# A nanobody against a phage envelope protein

## The starting interface

The starting design was a 125-residue nanobody modelled against a phage envelope protein from Legionellaceae, possibly a single domain of it.

Target sequence: MNSKIIHECTIGALEGRVSFPETVKKLIDINIERYHADLVRLEKVFYANNGETYIERLSFADCPCLTEQFDAETINAAIRSIQHNEIDYPEFLRRIIAGGCASYVVWIDGQFASYFGRKGECHIEKFPSQK

Starting nanobody: EVQLVESGGGLVQPGGSLRLSCAASGVTLRIVTAGWFRQAPGKGREFVATHSDLDDDVRTNYADSVKGRFTISRDNAGNSVYLQMNSLRAEDTAVYYCLFNTGDDDNWLAGETYWGQGTQVTVSS

Co-folded model of the target and the binder:
């Protein structure tokens, strides 16, 4: 497991230096098939295709309280905003947590992300199509 | 080597105007997003304005604090971005950073983010 690259992606994203496409590209290059973000514990767990795992801590200012209601419209709006560079990754996290997102999974091999609420609600976001 | 050159900052009186410019060189992919962020002393970096053309979804967006006073624009080639700042206020005092996010319509994974070095804007009597 190349933990240096994983760490650089996590810190770079939190500091606004590394985008989601850049992160996915680098994780593909080191055979990461998926990662799980737990927004209650504030951590990510990365899974390599050979079964190895690596845990990365998320740390950012002004983390809001997780709401009980799952608001998929809020989560979708946050996704659109970070895709258009209107917010950074910490602000994206603040917005989806405030929208009731308790966790999400980025399925790199499956090419989509799943956003989960506290009662098992789910919002699916497919990766952009290639032209 | 990608280089971003910001210009147009300076000292201006309240109510005055400035026009910031940022030009990219050495970029081999399309610039899909161009924008401006700012940072006042002792504060975090704050969103100001963006223009993006991502997957035919063209968006122009402004922070609430600057709406109606600031206008973002890009040249036809998309390698330069401008911020017209009118009706400037003391709270607009900050270092302004341009941002370019690149993309490739054939490979969404090829994109990278570039930041300028910053240009100082000071609004003072």

Residues are numbered sequentially along each chain, not by an antibody scheme. All structures and binding changes here were computed, and none was measured in the lab.

The nanobody sat across two neighbouring patches. Its first two binding loops, CDR1 and CDR2, joined framework residues and part of the third loop, CDR3, around the target's polar stretch from Q83 to E86. Further along CDR3, W108 and L109 lay against a largely hydrophobic patch around target P21 and V24, while D105 reached target K131 at the end of the chain.

Each step made one or more swaps in the nanobody and was compared with the working design, the best one up to that point.

## Target H84, N85 and the surface under CDR3

Step 1 was T33S+G103Y+G111S. T33 had hydrogen-bonded to and rested against target N85, G103 had no steady contact, and G111 only brushed target S19 and E22. The combination was predicted to improve binding and became the working design. S33 kept the bond to N85, Y103 grazed target P128, and S111 settled against target P21, although hydrogen bonds from N61 and T113 were lost. Replacing glycines may have steadied CDR3, but no single swap could be credited.

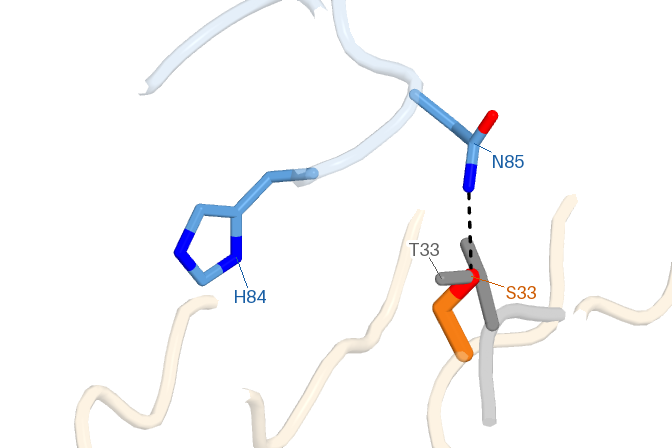
T33S beside target H84 and N85, with the old side chain gray, the new one orange and target residues blue, as in the other close-ups. Each close-up shows one of several predicted models, with close polar atoms joined by dashes; the text counts only contacts that most of the models share.

Step 2 tried R59I+Y103T+W108F. R59 had lain against target H84 and formed a salt bridge with E86, Y103 had grazed P128, and W108 had contacted target F20, P21, V24, F127, P128 and Q130. This variant came out far behind in the prediction and was dropped. It could not be placed reliably on the target. Losing a charge pair while shrinking the main hydrophobic contact was a plausible cause.

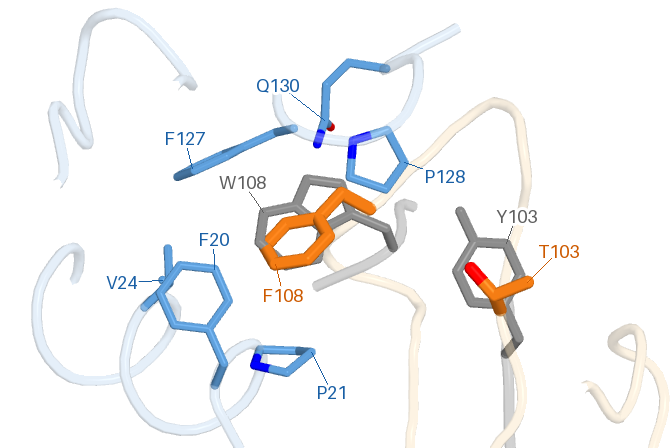
W108F and Y103T with target F20, P21, V24, F127, P128 and Q130.

In step 3, N107Q lengthened a side chain that had only skimmed target Q130. The swap was expected to hurt and was not kept. Q107 found no steady partner, and contacts shifted elsewhere: F47 left target E86 and L99 left N85, while L54 gained H84. The slight original contact did little to explain this, though the asparagine may have helped shape the loop.

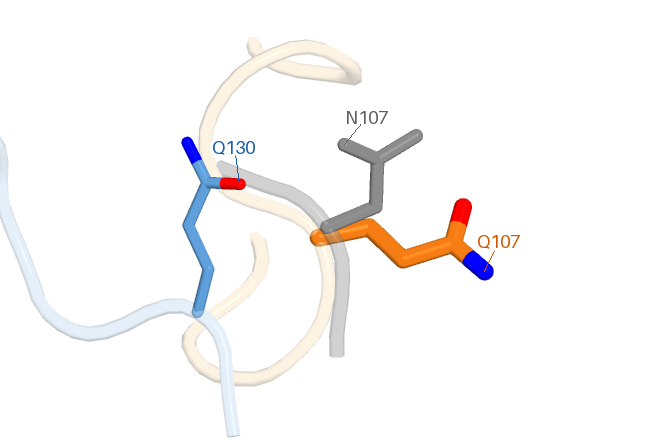
N107Q near target Q130.

Step 4 combined S52T+Y103A+T113P. S52 had sat against target H84 and hydrogen-bonded to it, while Y103 and T113 lightly touched target P128 and S19, respectively. The set was predicted to be very damaging, so the working design stood. With no dependable pose to inspect, the cause stayed open. Threonine might have crowded H84, or proline might have distorted the CDR3 backbone.

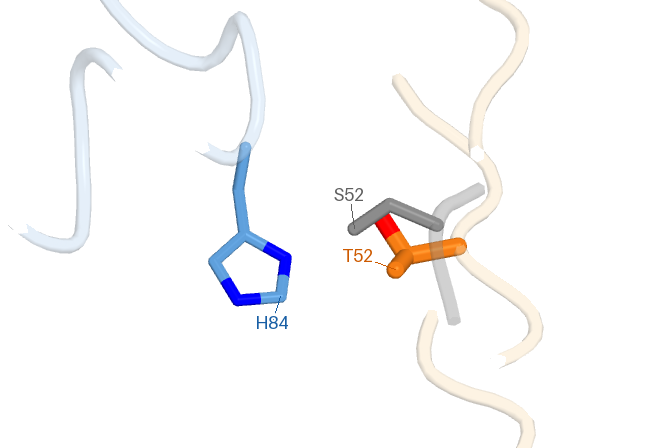
S52T beside target H84, with the variant laid onto the earlier design's pose.

Step 5, N101W, put a large aromatic ring in place of a CDR3 amide that hydrogen-bonded to target N85. It was predicted to weaken binding and was set aside. W101 leaned on N85 without that bond, S33 lost its own bond to N85, and F47 and L99 lost contacts too. In this setting, the ring apparently did not repay the polar contacts it displaced.

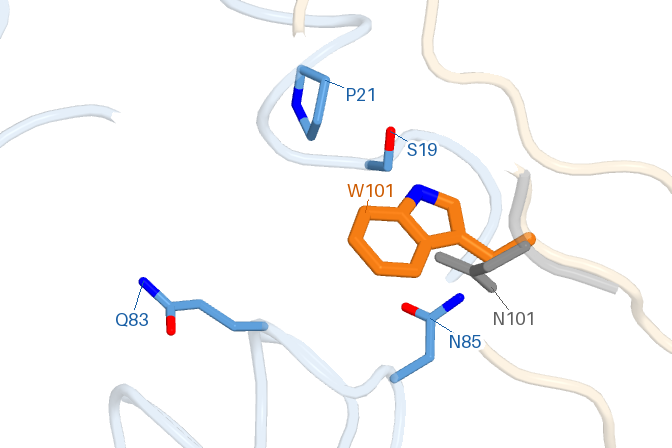
N101W among target S19, P21, Q83 and N85.

Step 6 was D105G, at a CDR3 aspartate that by then only grazed target S129. The prediction put it far behind, and D105 stayed. No reliable pose emerged. So faint a contact could not account for the loss, but glycine allows many backbone conformations and may have loosened this version of the loop.

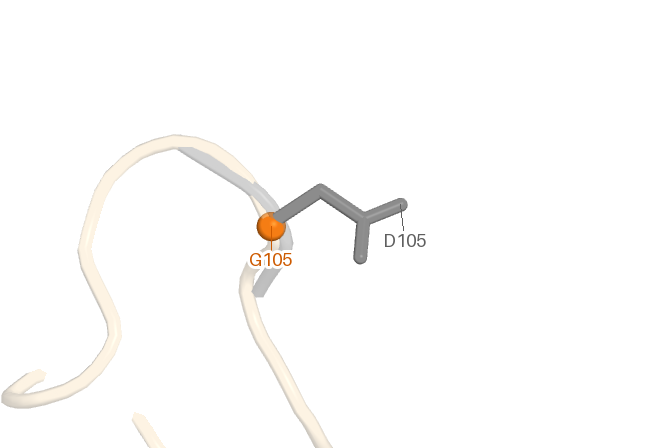
D105G, with no target residue close enough to be drawn.

Step 7 made V32A+V58G+N101W. Neither valine, in CDR1 and CDR2 respectively, had a steady target contact, and N101 was hydrogen-bonded to target N85. Together the swaps were predicted to strengthen binding, and they were carried forward. A32 and G58 made no steady contacts either, but W101 now lay against both H84 and N85. S33 switched its bond from N85 to the backbone of H84, and S52 gave up its bond to H84. In the framework, R45 gained a backbone hydrogen bond with target E15, and F47 moved from E86 to I87.

Since N101W alone had come out behind, one or both valine swaps evidently mattered. The smaller residues may have let the nanobody settle into a position that accommodated the ring.

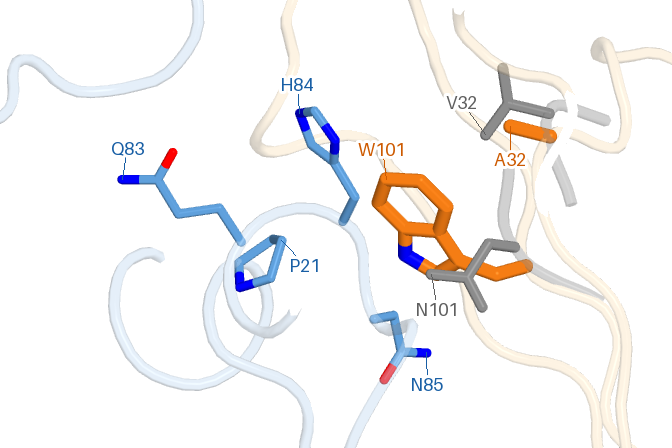
N101W and V32A with target P21, Q83, H84 and N85.

## Target E86 and the patch around V24

Step 8 tested R59Y. This CDR2 arginine formed a salt bridge with target E86, but also sat near the like charge of target R80. The swap was predicted to impair binding severely and was discarded. The variant had no trustworthy pose. Tyrosine removed both the repulsion and the salt bridge, which suggested that the attraction to E86 mattered more, although the ring might also have fitted poorly.

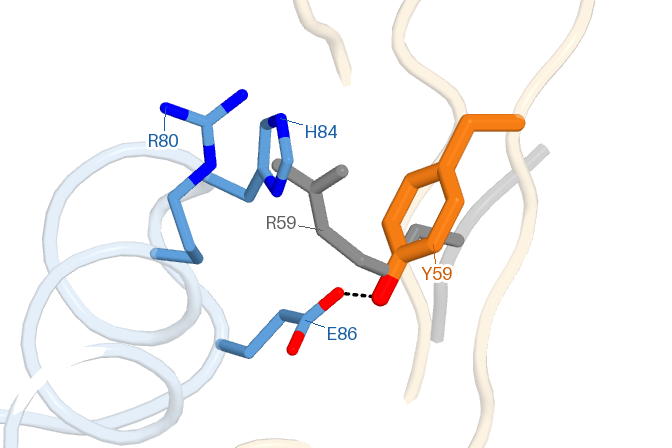
R59Y beside target R80, H84 and E86.

Step 9 brought together S52D+L109I+T113V. In the working design, S52 now touched and hydrogen-bonded to target E86, L109 rested on target P21 and V24, and T113 hydrogen-bonded to target N85. The trio was expected to hurt badly and was not adopted. Its position on the target was unresolved. Any of the swaps could have contributed: aspartate brought negative charge toward E86, isoleucine reshaped a hydrophobic contact, and valine lacked threonine's hydroxyl.

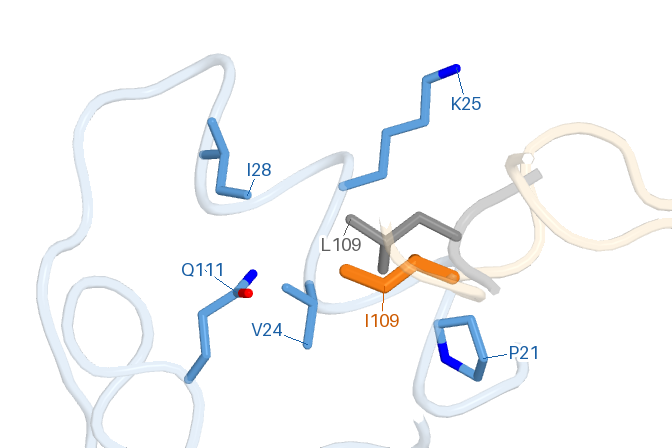
L109I with target P21, V24, K25 and I28.

Step 10 was S33A+Y103W+D106Y. S33 and Y103 had hydrogen-bonded to the target backbone at H84 and S129, respectively, and D106 had brushed target Q130 and K131. The design came out well behind in the prediction, leaving the working design unchanged. W103 lay against P128 and Y106 against K131, but A33 only skimmed H84 and N85. Both of the old hydrogen bonds were gone, along with those from R45 to target E15 and N61 to target E86. The added aromatic contact probably could not offset these losses.

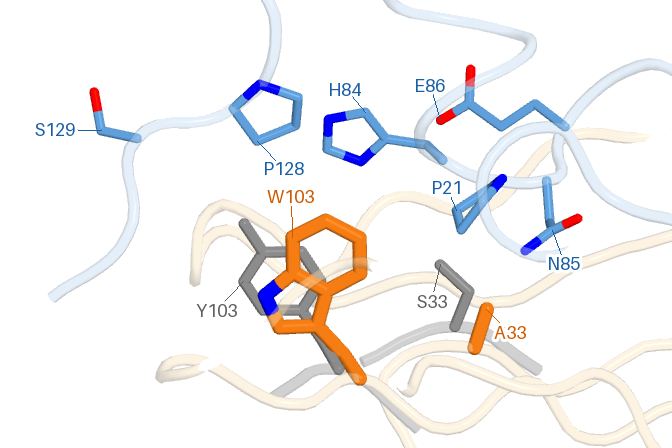
Y103W and S33A with target P21, H84, N85, E86, P128 and S129.

For step 11 the swaps were T50I+Y103L+L109V. T50, in CDR2, had touched target E86 and bonded to its backbone, Y103 had bonded to the backbone of S129, and L109 had covered P21 and V24. Binding was predicted to weaken sharply, and none of the swaps was kept. No convincing pose was found. Two hydroxyls had been removed and a hydrophobic side chain shortened, so the blame could not be divided.

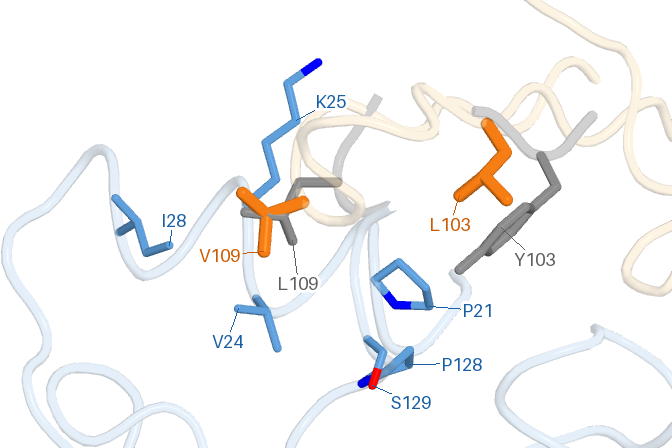
L109V and Y103L with target P21, V24, K25, I28, P128 and S129.

Step 12 took L109I alone, again at the leucine resting on target P21 and V24. It was predicted to be highly damaging, and leucine remained. Even this small change left no reliable pose. Isoleucine has the same size as leucine but branches closer to the backbone, so the site probably depended on shape as well as hydrophobicity. This swap could by itself have accounted for step 9.

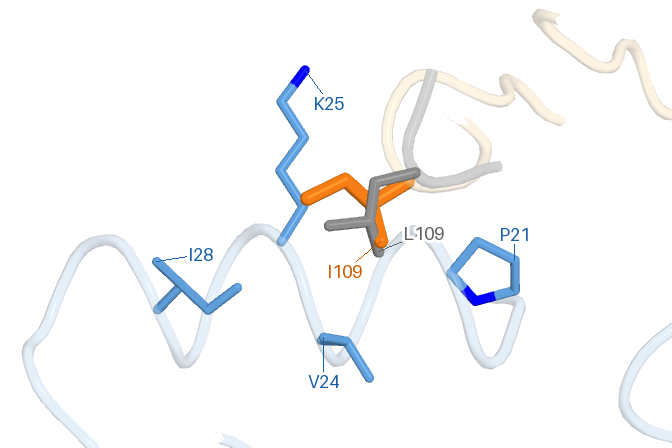
L109I facing target P21, V24, K25 and I28.

## Target K131 and the edges of the interface

Step 13 tried S52D+D105E+D106E. S52 had hydrogen-bonded to target E86, D105 now lay against target K131, and D106 lightly touched Q130 and K131. The combination fell far behind in the prediction and was dropped. It gave no dependable arrangement of the two chains. Repulsion between D52 and E86 was again plausible, but the longer acidic side chains in CDR3 could also have interfered.

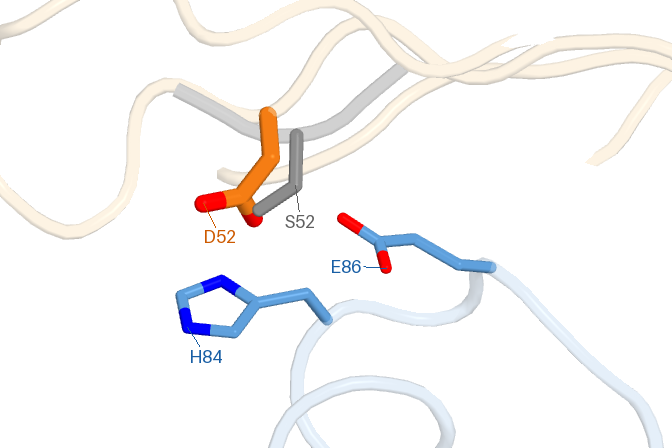
S52D beside target H84 and E86.

Step 14 returned to D105G, with the aspartate now resting against target K131. This time the swap was predicted to be advantageous, and it entered the working design. G105 formed a backbone-to-backbone hydrogen bond with K131. W108 gained contact with target Q83 and a bond to its backbone, and F47 regained E86. Glycine's flexibility may have let the backbone approach the target more closely. The contrast with step 6 suggested that this freedom was useful only after the rearrangement of step 7.

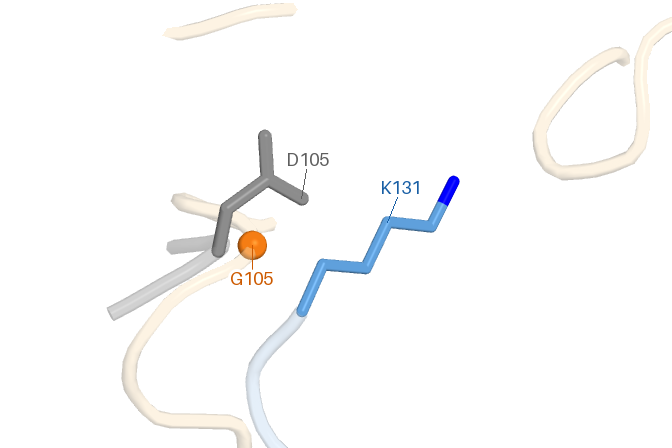
D105G near target K131.

In step 15, L29D placed a charge at a CDR1 position that had no steady target contact. It was expected to help and was carried forward. D29 also stayed clear of the target. Elsewhere, W108 gained a backbone-to-backbone hydrogen bond with target S129, while framework F37 lost contact with target G16 and D88. Any benefit was presumably indirect, and the contacts did not establish its source.

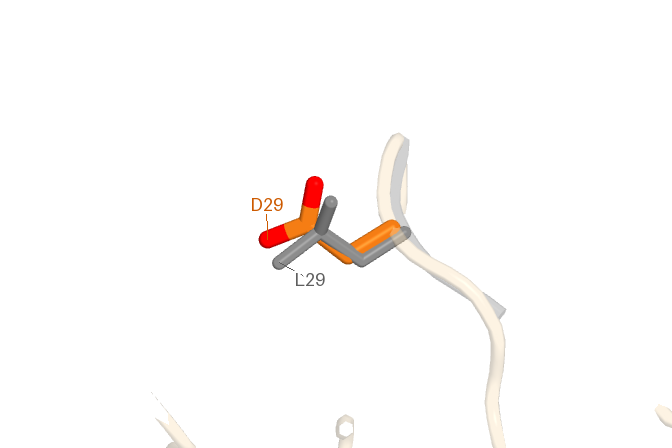
L29D, with no target residue near enough to be shown.

## CDR2 and CDR3 around the H84–E86 stretch

Step 16, S52G, removed the serine side chain that touched and hydrogen-bonded to target E86. The swap was predicted to impair binding greatly and was rejected. G52 scarcely reached E86, L54 left target H84, and D55 lost a salt bridge with target R80. R59 moved away from the like charge of R80, apparently without enough benefit. The serine probably helped hold CDR2 in place, a role for which a small, neutral hydrogen-bonding side chain suited the nearby glutamate.

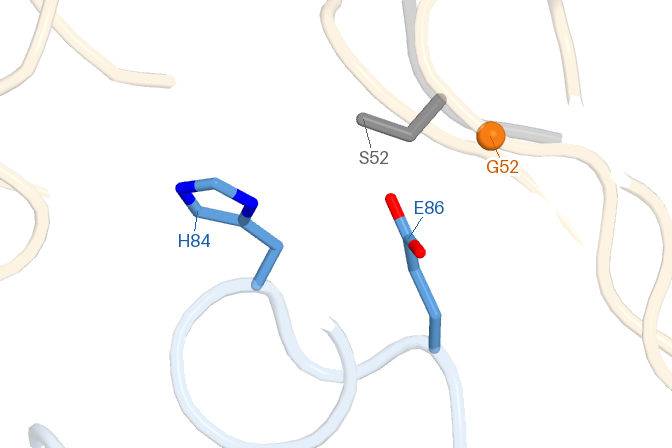
S52G beside target H84 and E86.

Step 17 made three CDR3 swaps, Y103N+L109W+T113Y. Y103 had rested on target P128 and bonded to the backbone of S129, L109 had contacted V24, and T113 had bonded to N85. The variant was expected to hurt binding considerably, so the working design was retained. It could not be positioned with confidence. Two bulky rings may have crowded the interface, while asparagine offered less surface to P128.

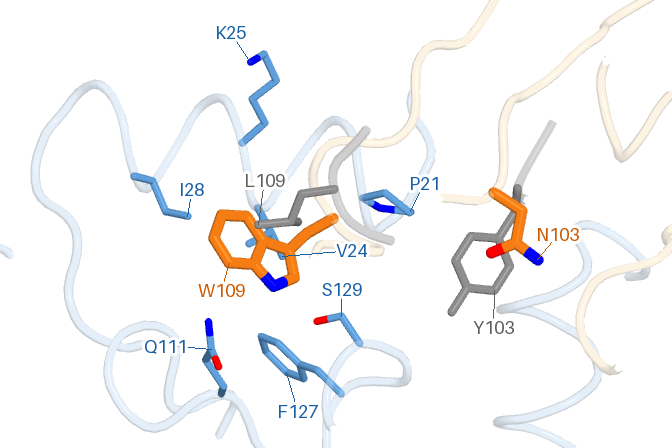
L109W and Y103N with target P21, V24, K25, I28, F127 and S129.

Step 18 was S33K+R59H+Y103F. S33 had bonded to the backbone of target H84. R59, still near target R80, had hydrogen-bonded to H84 and paired with E86, and Y103 had contacted P128 and the S129 backbone. The prediction placed this set far behind, and it was not kept. No reliable pose resulted. Lysine may have been too long, histidine lacked arginine's reach and dependable charge, and phenylalanine lacked the hydroxyl, but these effects could not be separated.

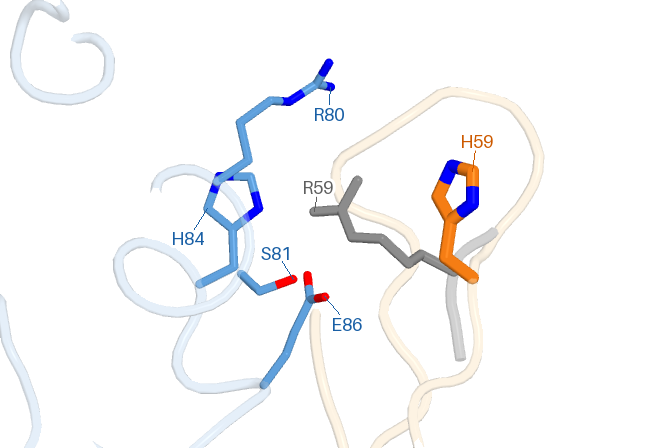
R59H among target R80, S81, H84 and E86, with the variant laid onto the earlier design's pose.

## What the target wants from a binder

The best design was the one from step 15, carrying L29D+V32A+T33S+V58G+N101W+G103Y+D105G+G111S. It came out far ahead of the start in the prediction, with a confidently modelled interface.

Final nanobody: EVQLVESGGGLVQPGGSLRLSCAASGVTDRIASAGWFRQAPGKGREFVATHSDLDDDGRTNYADSVKGRFTISRDNAGNSVYLQMNSLRAEDTAVYYCLFWTYDGDNWLASETYWGQGTQVTVSS

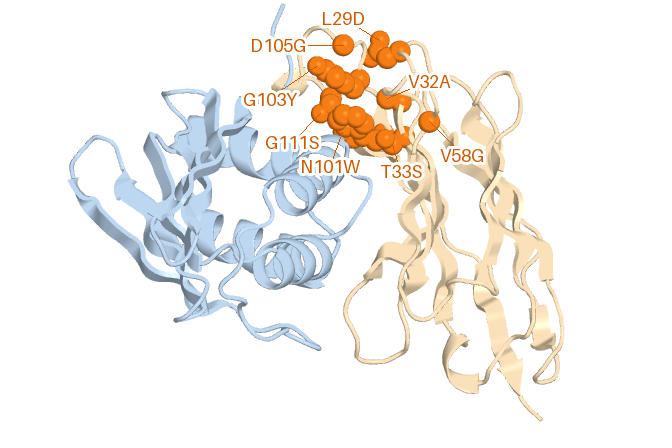
The whole final complex, with the target pale blue, the nanobody pale orange and the side chains that differ from the start shown as orange spheres.

At the target's H84–E86 stretch, the predictions favored small hydroxyl-bearing residues and a long positive side chain. Binder S33 bonded to the H84 backbone, T50 and S52 to E86, and T113 to N85, while R59 paired with E86 and D55 with target R80. Single swaps supported S52 and R59 most directly. W101 covered H84 and N85, but was favored only alongside V32A+V58G. The framework contributed too, with R45 bonding to target E15, F47 lying against I87, D88 and E91, and N61 bonding to S81, E86 and R95.

At the hydrophobic patch, the predictions favored keeping the large ring of binder W108 against target F20, P21, V24, F127 and P128, with leucine at position 109 against V24. Y103 supplied a ring for P128 and a hydrogen bond to the S129 backbone. Replacements of W108 and Y103 were tried only in combinations, so the case for each was less direct. Nearby, the backbones of W108 and D106 bonded to target S129 and K131, respectively, with glycine favored at position 105 only in the rearranged interface.

The predictions argued against losing the serine at 52 or the arginine at 59, changing the leucine's shape at 109, lengthening N107 and, less certainly, placing an acid beside target E86. Above all, they favored preserving the polar network and the hydrophobic fit together, and judging each swap in the design that carried it.